# Fitting an antibody to a ParA family protein

How can an antibody cover nonpolar side chains while accommodating the charged groups beside them? That is the problem at this largely helical site on a ParA family protein from a Polyangiaceae bacterium. Burying hydrocarbon is generally favorable, whereas stripping water from a charge is costly unless a partner replaces it.

Target sequence: MLTIAVMNFKGGVGKTTLSILLANELAQRGHRVLLSDCDPQNSAMAWQSWSKSNLMVERVEKIRPKKTERSDVDMNVLDCPPRYGDQCIAAAIASDVALVPVMPGPLDYAATGLLVETLREANKRRTSPLPALLVANRTMPRSVVSRLLVETLNKLATQVDGARVSKTALPQRTAYVEALMGTWTPLAKEARTPVRALCDEALALAGRK

Starting antibody Fv: VH: QVQLVQSGAEVKKPGASVKVSCKASGYTFTDYDYSWVRQAPGQGLEWMGVIEHDGDKLYAQKLQGRVTMTTDTSTSTAYMELRSLRSDDTAVYYCARIDQIITDVWGQGTTVTVSS VL: DIQMTQSPSSLSASVGDRVTITCRASEDVFGLLSWYQQKPGKAPKLLIYAADHLQTGVPSRFSGSGSGTDFTLTISSLQPEDFATYYCQQLFKGITFGQGTKLEIK

A model of the two together, with the target as the first chain:
């Protein structure tokens, strides 16, 4: 079982949205996918209740700081708690790759220090550094703000072994919000393309295809 | 027109609380973050905190435990409450709108005087 | 917390002079730096964001430069309306202002 952690310590960055989009993409590829809802607000569980999706979604009260296996699951996507602490460190210890969505803003940049600390602490308790993808989220083409975000994330990634900025930025798209608001429907090609590329990048870092 | 209009001047005694309002108009309130900044007489600008429309917030370390920032999206209004007031809290209090990393619109300021 | 130190604390200059104000951060702020002008009794006004981007409506005699920890605001030809106090601000790790630079006309 491959475990992918989706984490950040700032709400509204699209952590749960990315978890759902990634889990559905992996399921569309034919994997047996579990979406683990570790968020205290149960946003992924709530989404499952109205989406009519066949995706397996389960509440997780406590994340164990070790790799786990399930015979009925190929891919486990952890929608991590939005708060710095032992649970996020446990998720980072237990996972094969982490995805970290980041938006431009003062709370978002303030949260990056906690992210770096989490990854460093987890790496002390791992046999190899956790591959971590910093994902620039809600980007706009030719925006100086979006470019500065990516440049900042690249410099921050040098402070943690295994961290890097994803080659794929997630653009600002209403399609992502709309896809989650009602009955689940597959994304149109334009909206799916960045999600597919991010998924490919994450799987490659985890040593999978 | 885009503007932020703050509540009027306040005179308070030490130990009291003050709540300053900041009403937005001319734009979609929920598209922005809101920062509070104060300035004591003859002094520089001191950041107090930032709040998003959905309630996420970050306070200056110095004020942690004494400040509460809230929003009311139905009235397009941001609020800052400072408790356990001291004489060195005497200042002009500003709200400001943040577009991601750009603080482009400021309120007119609210004078809060804390005296015995 | 990131400390922001401005230099000089005050200066006097004549109309037409080139004025340079510097801002130093205690650690890298990744170009997440803004400059503000404040006149007495008024709210601050944004001049420059992202270290070197001029805000809409600000005269082109204002410019920003710098990276890492060292940043500069330049007024290429000082005008009488430029008498004010100037603040730098980082927003990489919370928000922190410099202590201000008071610009007076000789």
């Amino acid at each position: 079982m491959l475990t992918i952690a989706v984490m950040n310590f700032k709400g509204g960055v699209g952590k749960t949205t990315l978890s759902i989009l990634l889990a559905n993409e992996l399921a569309q590829r034919g994997h047996r996918v579990l979406l683990s809802d570790c968020d205290p607000q149960n946003s992924a569980m709530a989404w499952q209740s109205w989406s009519k999706s066949n995706l397996m979604v389960e509440r997780v009260e406590k994340i164990r700081p070790k790799k786990t296996e399930r015979s009925d699951v190929d891919m486990n996507v952890l929608d991590c708690p939005p708060r710095y602490g032992d649970q996020c460190i446990a998720a980072a210890i237990a996972s094969d790759v982490a995805l970290v969505p980041v938006m431009p803003g003062p709370l978002d940049y303030a949260a990056t220090g906690l992210l770096v600390e989490t990854l460093r602490e987890a790496n002390k308790r791992r046999t190899s550094p956790l591959p971590a993808l910093l994902v620039a989220n809600r980007t706009m083409p030719r925006s100086v703000v979006s470019r500065l975000l990516v440049e900042t994330l690249n410099k921050l990634a040098t402070q943690v072994d295994g961290a890097r900025v994803s080659k794929t930025a997630l653009p600002q798209r209403t399609a992502y919000v709309e896809a989650l608001m009602g009955t689940w429907t597959p994304l149109a090609k334009e909206a799916r393309t960045p999600v597919r590329a991010l998924c490919d990048e994450a799987l490659a870092l985890a040593g999978r295809k | 027109q885009v503007q932020l209009v703050q509540s009027g001047a306040e005179v308070k005694k030490p130990g009291a609380s003050v709540k300053v309002s900041c009403k937005a108009s001319g734009y979609t309130f929920t598209d922005y973050d809101y920062s509070w900044v104060r300035q004591a007489p003859g002094q520089g600008l001191e950041w107090m905190g930032v709040i998003e429309h959905d309630g996420d917030k970050l306070y200056a370390q110095k004020l942690q435990g004494r400040v509460t920032m809230t929003t009311d999206t139905s009235t397009s209004t941001a609020y800052m409450e400072l408790r356990s007031l001291r004489s060195d809290d005497t200042a002009v209090y500003y709200c400001a709108r943040i577009d991601q990393i750009i603080t482009d619109v400021w309120g007119q300021g609210t004078t809060v005087t804390v005296s015995s | 917390d990131i400390q922001m130190t401005q230099s000089p604390s005050s200066l006097s200059a004549s109309v037409g002079d080139r004025v340079t104000i510097t801002c130093r951060a205690s650690e890298d702020v990744f170009g997440l730096l803004s400059w503000y002008q404040q006149k007495p009794g008024k709210a601050p006004k944004l001049l420059i964001y992202a270290a070197d981007h001029l805000q809409t409506g600000v005269p082109s005699r204002f410019s920003g430069s710098g990276s890492g920890t060292d940043f500069t605001l330049t007024i290429s030809s000082l005008q009488p309306e430029d008498f004010a106090t100037y603040y730098c601000q980082q927003l990489f790790k919370g928000i922190t202002f410099g202590q201000g630079t008071k610009l007076e006309i000789k």

The structures and binding effects here are a model's presumably sensible guesses, and none has been measured. Numbering runs sequentially along each chain, without an antibody numbering scheme. Each candidate is made from and compared with the current lead, initially the starting design.

## 1. Light-chain position 91

Q: Light-chain L91, in CDR-L3, rests against target P106. What follows from L to F at position 91?

A: Computed binding is about the same, and the substitution is not kept. Phenylalanine retains target P106 and also reaches Y109, so an added contact need not bring a predicted gain.

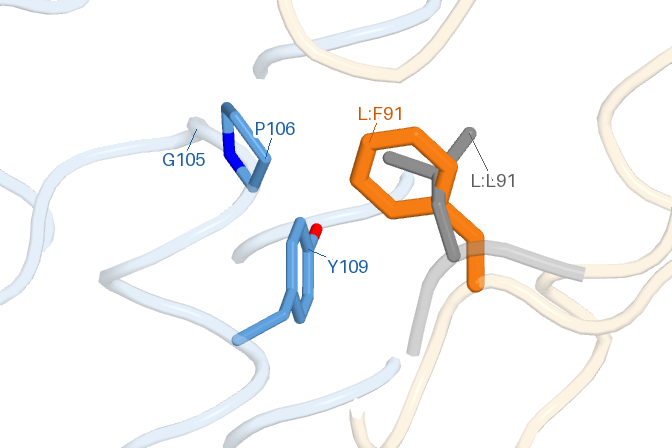
Light-chain L to F at position 91, with the old side chain gray, the new one orange, and target G105, P106 and Y109 blue. Here and below, any dashes link polar atoms that lie close in one sampled model; a bond that most other predictions lack is treated as absent in the text.

## 2. Heavy-chain position 101

Q: Heavy-chain I101, in CDR-H3, touches target V145. How does I to Y at position 101 fare?

A: Computed binding goes down sharply, so isoleucine stays. The antibody cannot be placed reliably, leaving its new contacts unknown. The larger aromatic side chain may not fit.

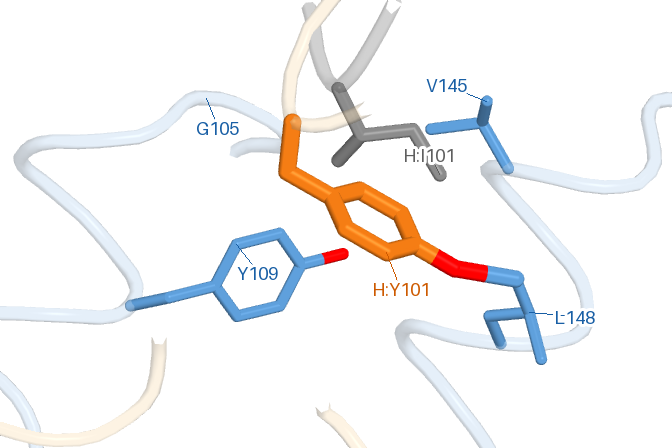
Heavy-chain I to Y at position 101, with target Y109, V145 and L148.

## 3. Light-chain position 94

Q: Light-chain G94, in CDR-L3, grazes target A110. What does G to W at position 94 do?

A: It is predicted to weaken binding and is dropped. Tryptophan still only grazes target A110, although heavy-chain I102 gains contact with target V145. The loop may need glycine's flexibility.

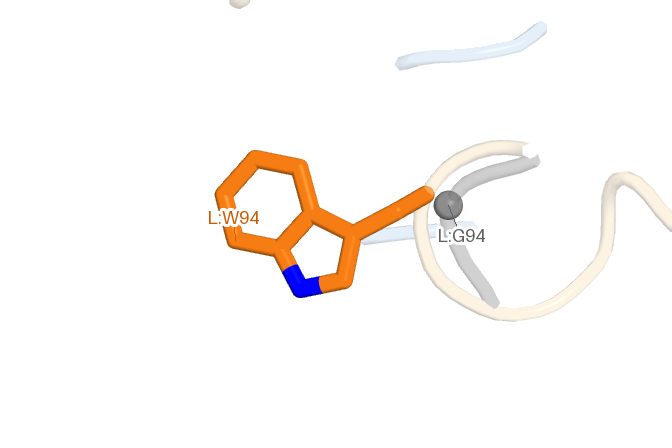
Light-chain G to W at position 94, with no target residue near enough to draw.

## 4. Heavy-chain position 100

Q: Heavy-chain Q100, in CDR-H3, lies against target P104 and V145. What happens with Q to T at position 100?

A: This is predicted to weaken binding greatly, and glutamine remains. No trustworthy arrangement of the complex emerges. Perhaps the shorter, branched threonine cannot span the same surface.

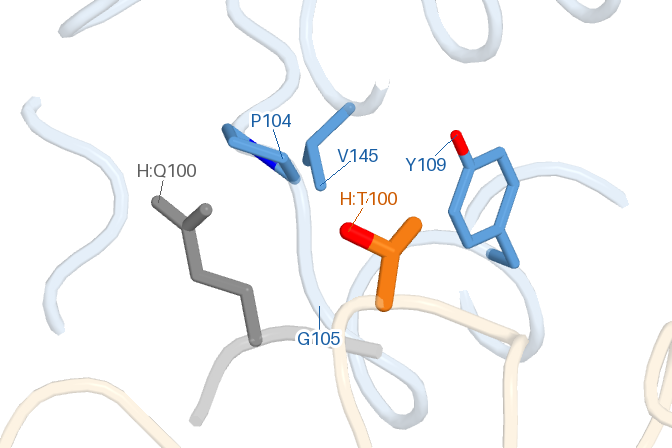
Heavy-chain Q to T at position 100, with target P104, Y109 and V145.

## 5. Light-chain position 50

Q: Light-chain A50, in CDR-L2, scarcely meets target L148. What comes of A to P at position 50?

A: Computed binding goes down steeply, and the candidate is set aside. Proline hardly reaches target L148 either, but the interface rearranges. Heavy-chain D33 meets target P106, heavy-chain E52 hydrogen-bonds to the target L107 backbone, and heavy-chain D56 forms a salt bridge with target K10. Meanwhile, light-chain F30, L32 and L91 lose target T152, L148 and P106, respectively. Proline's rigid backbone may shift the antibody at the expense of light-chain packing.

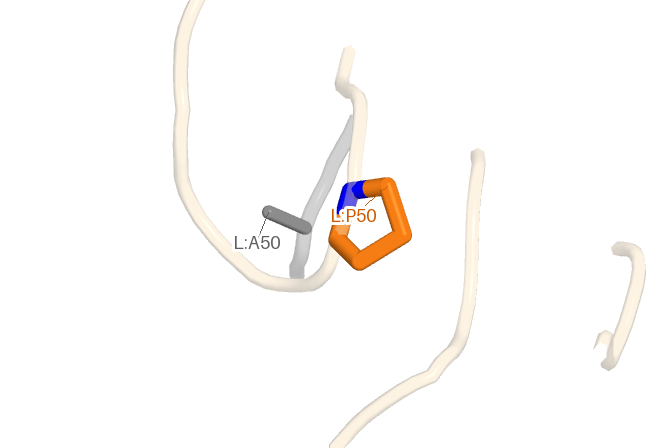
Light-chain A to P at position 50, with the old binder overlaid on the new pose and no target residue near enough to draw.

## 6. Light-chain position 30

Q: Light-chain F30, in CDR-L1, covers target T152, K155 and L156. What is the effect of F to L at position 30?

A: Computed binding holds roughly level, and the current lead stands. Leucine keeps target T152 and K155 but loses L156, suggesting that this last contact is dispensable.

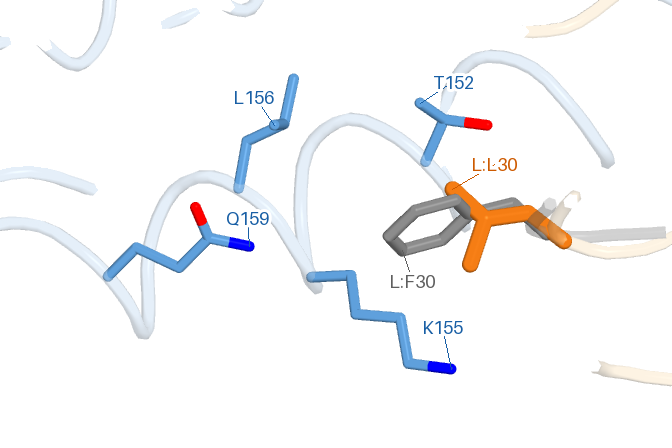
Light-chain F to L at position 30, with target T152, K155 and L156.

## 7. Light-chain position 53

Q: Light-chain H53, in CDR-L2, sits against target V144. How does H to V at position 53 compare?

A: It is predicted to strengthen binding, and this candidate becomes the current lead. Valine touches the same target V144. A small hydrocarbon probably suits that nonpolar partner better than histidine's polar ring.

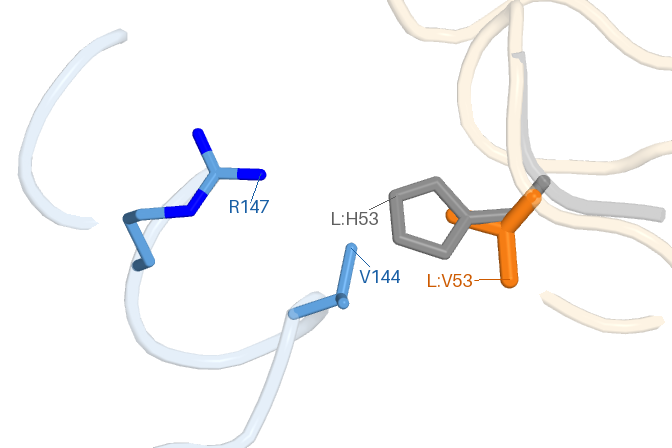
Light-chain H to V at position 53, with target V144 and R147.

## 8. Light-chain position 31

Q: Light-chain G31, in CDR-L1, only brushes target L148. What follows from G to K at position 31?

A: Computed binding goes up, so the current lead now carries both light-chain K31 and V53. Lysine packs against target L148, while light-chain F92 loses target T152. The gain plausibly comes from lysine's hydrocarbon stem covering the leucine while its charged tip stays in water.

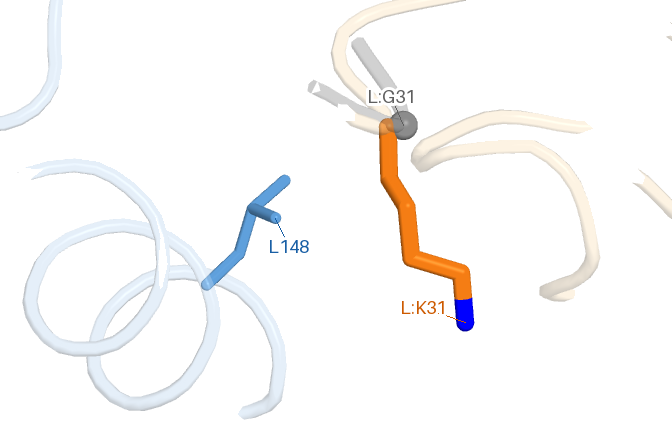
Light-chain G to K at position 31, with target L148.

## 9. Heavy-chain position 101

Q: In the current lead, heavy-chain I101 contacts target Y109 and V145. What does I to L at position 101 do?

A: The substitution is predicted to weaken binding and is discarded. Leucine keeps both partners, but light-chain L91 loses target P106. Together with the tyrosine result, this suggests that isoleucine's particular shape matters.

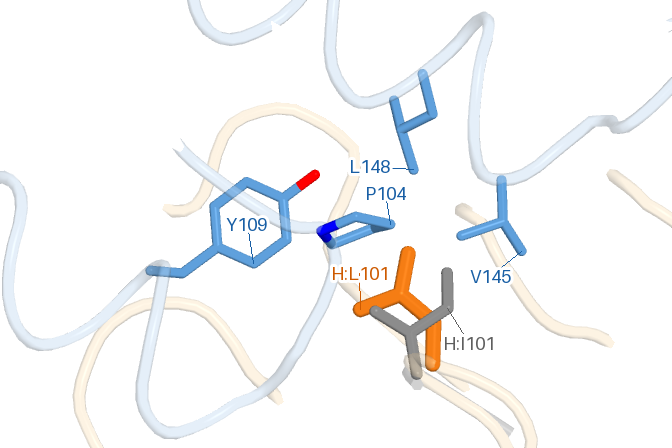
Heavy-chain I to L at position 101, with target Y109, V145 and L148.

## 10. Light-chain position 92

Q: Light-chain F92, in CDR-L3, lies against target Y109 and L156, and its backbone hydrogen-bonds to that of target A110. What happens with F to V at position 92?

A: Computed binding goes down markedly, so phenylalanine stays. Valine only skims target Y109 and A110, and light-chain K31 loses target L148. A new hydrogen bond from light-chain S67 to target K155 does not compensate. Valine is probably too short to replace the ring.

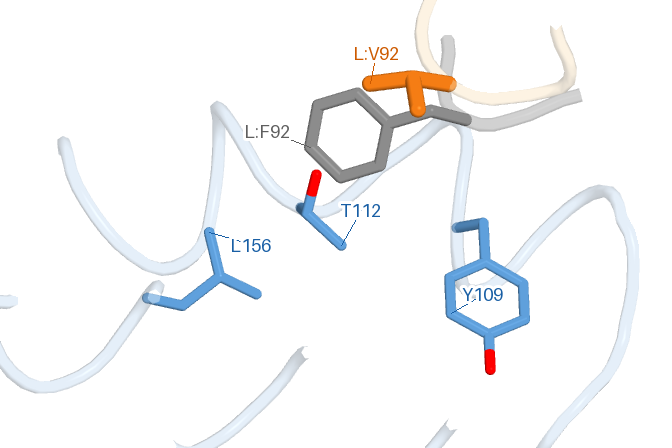
Light-chain F to V at position 92, with target Y109, T112 and L156.

## 11. Light-chain position 32

Q: Light-chain L32, in CDR-L1, touches target Y109 and L148. How does L to A at position 32 fare?

A: It is predicted to weaken binding severely and is not adopted. Alanine loses target L148 and hardly reaches Y109. Light-chain F92 loses its backbone hydrogen bond to target A110, though heavy-chain E52 gains packing against target K10. Trimming leucine likely leaves a gap.

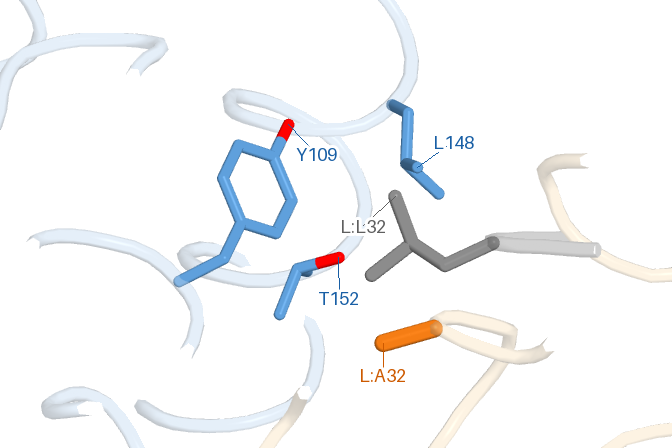
Light-chain L to A at position 32, with target Y109, L148 and T152.

## 12. Heavy-chain position 54

Q: Heavy-chain D54, in CDR-H2, has no consistent target partner. What comes of D to L at position 54?

A: Computed binding barely moves, and aspartate is retained. Leucine finds no lasting contact either, which may explain why removing the charge matters so little.

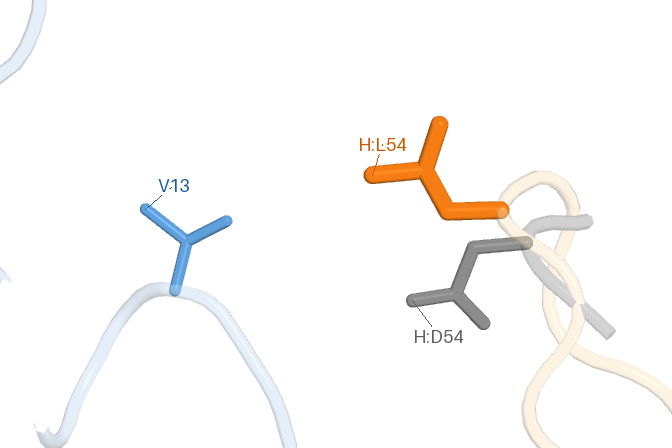
Heavy-chain D to L at position 54, with target V13.

## 13. Light-chain position 32

Q: Light-chain L32 packs against target Y109 and L148. What is the effect of L to R at position 32?

A: Computed binding goes down a long way, so leucine stays. Arginine contacts target Y109, L148 and T152, hydrogen-bonding to Y109 and T152. However, heavy-chain I98 and light-chain L91 lose target P106, and light-chain F92 loses its backbone bond to target A110. Accommodating a long, charged side chain seems to cost more than the new bonds repay.

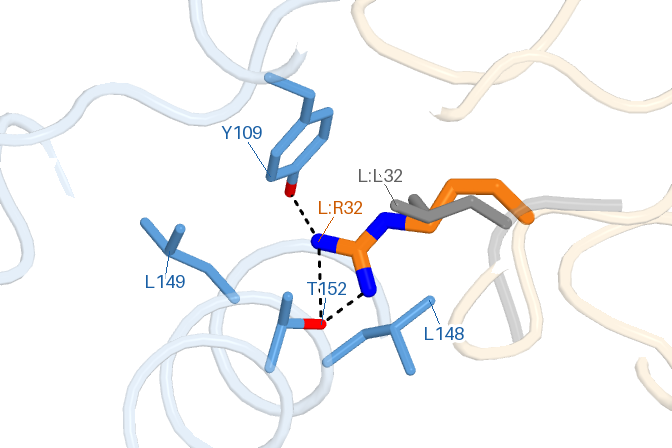
Light-chain L to R at position 32, with target Y109, L148 and T152.

## 14. Light-chain position 32

Q: With light-chain L32 still against target Y109 and L148, what does L to Y at position 32 do?

A: It is predicted to weaken binding, less than alanine or arginine, and is dropped. Tyrosine packs against target Y109, L148 and T152, hydrogen-bonding to Y109, T152 and the L148 backbone. Yet light-chain F30 and F92 lose target L156, and the backbone bond to target A110 disappears again. All three replacements suggest that leucine's size and shape let neighboring contacts settle.

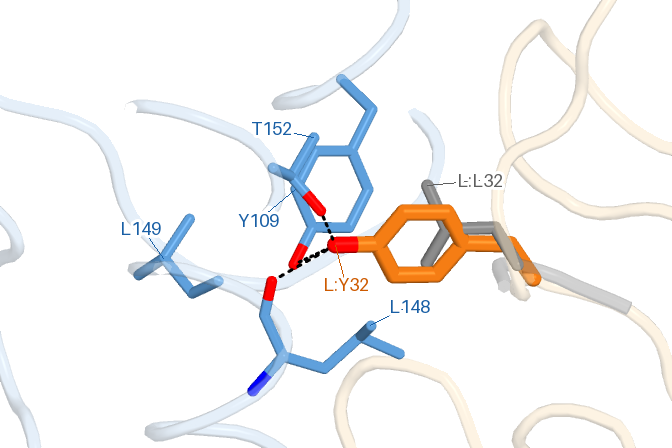
Light-chain L to Y at position 32, with target Y109, L148 and T152.

## 15. Light-chain position 49

Q: Light-chain Y49, in the framework, lightly brushes target V145. What follows from Y to H at position 49?

A: Computed binding goes down, and tyrosine is kept. Histidine makes no persistent target contact. So small a change in contacts does not readily explain the result.

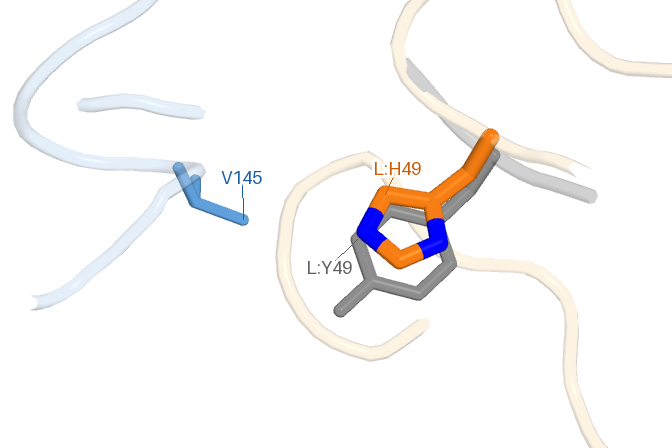
Light-chain Y to H at position 49, with target V145.

## 16. Light-chain position 30

Q: Light-chain F30 rests on target T152, K155 and L156. How does F to M at position 30 compare?

A: Predicted binding is essentially unchanged, and the current lead stands. Methionine keeps these partners. Light-chain D28 gains a salt bridge with target K155 while light-chain K31 loses target L148, changes that may offset each other.

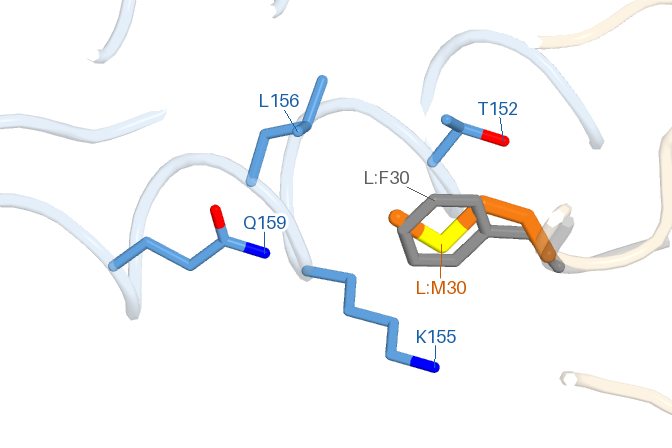
Light-chain F to M at position 30, with target T152, K155 and L156.

## 17. Heavy-chain position 54

Q: Heavy-chain D54 makes no sustained contact with the target. What happens with D to E at position 54?

A: Computed binding stays about level, and the substitution is not carried forward. Glutamate's extra length apparently brings no partner within steady reach.

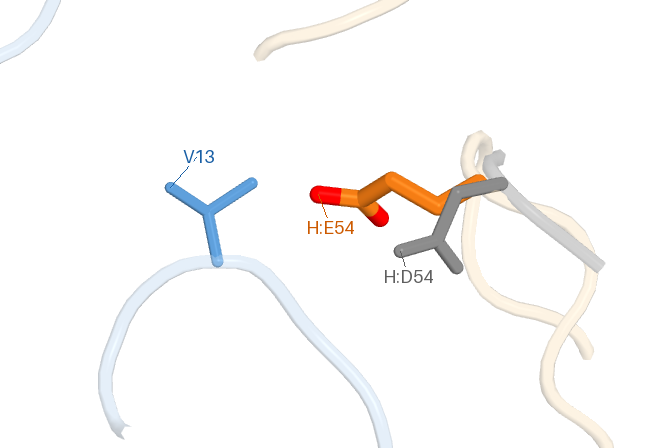
Heavy-chain D to E at position 54, with target V13.

## The resulting design and what the target asks of it

The best design is candidate 8, carrying light-chain H to V at position 53 and G to K at position 31. Together they are predicted to strengthen binding greatly over the start, and the interface is modelled with confidence.

Final sequence: VH: QVQLVQSGAEVKKPGASVKVSCKASGYTFTDYDYSWVRQAPGQGLEWMGVIEHDGDKLYAQKLQGRVTMTTDTSTSTAYMELRSLRSDDTAVYYCARIDQIITDVWGQGTTVTVSS VL: DIQMTQSPSSLSASVGDRVTITCRASEDVFKLLSWYQQKPGKAPKLLIYAADVLQTGVPSRFSGSGSGTDFTLTISSLQPEDFATYYCQQLFKGITFGQGTKLEIK

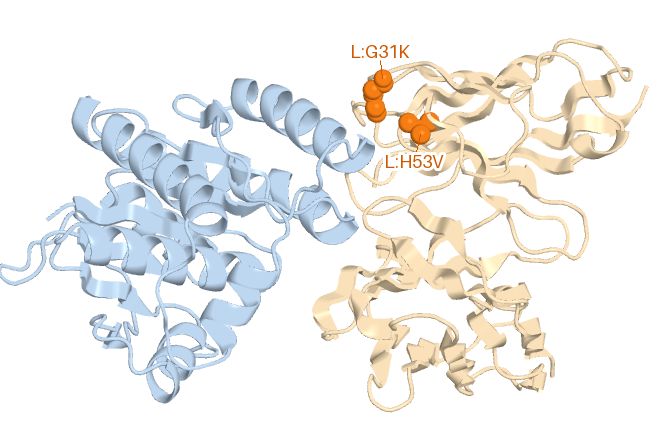
The whole final complex, with the target pale blue, the binder pale orange and the side chains that differ from the start as orange spheres.

The predictions favor closely fitted nonpolar packing around target Y109, V145 and L148. That means leucine at light-chain 32, isoleucine at heavy-chain 101 and a large side chain such as phenylalanine at light-chain 92, with its backbone bond to target A110 intact. Heavy-chain Q100 is preferred over threonine against target P104 and V145. The computed gains come from a small nonpolar residue at light-chain 53, facing target V144, and a long side chain at light-chain 31, reaching target L148.

Elsewhere, heavy-chain I98 and light-chain L91 cover target P106, heavy-chain V50, E52 and L58 meet target L107, and that glutamate pairs with target K10. Of these binder positions, only light-chain 91 is varied, and it tolerates phenylalanine. Light-chain 30 accepts phenylalanine, leucine or methionine, and heavy-chain 54 is indifferent to the substitutions tried.

The predictions argue against shrinking light-chain L32 or F92, reshaping heavy-chain Q100 or I101, and placing histidine at light-chain 49, proline at 50 or tryptophan at 94. They also disfavor gaining hydrogen bonds or salt bridges at the price of broadly disturbed packing.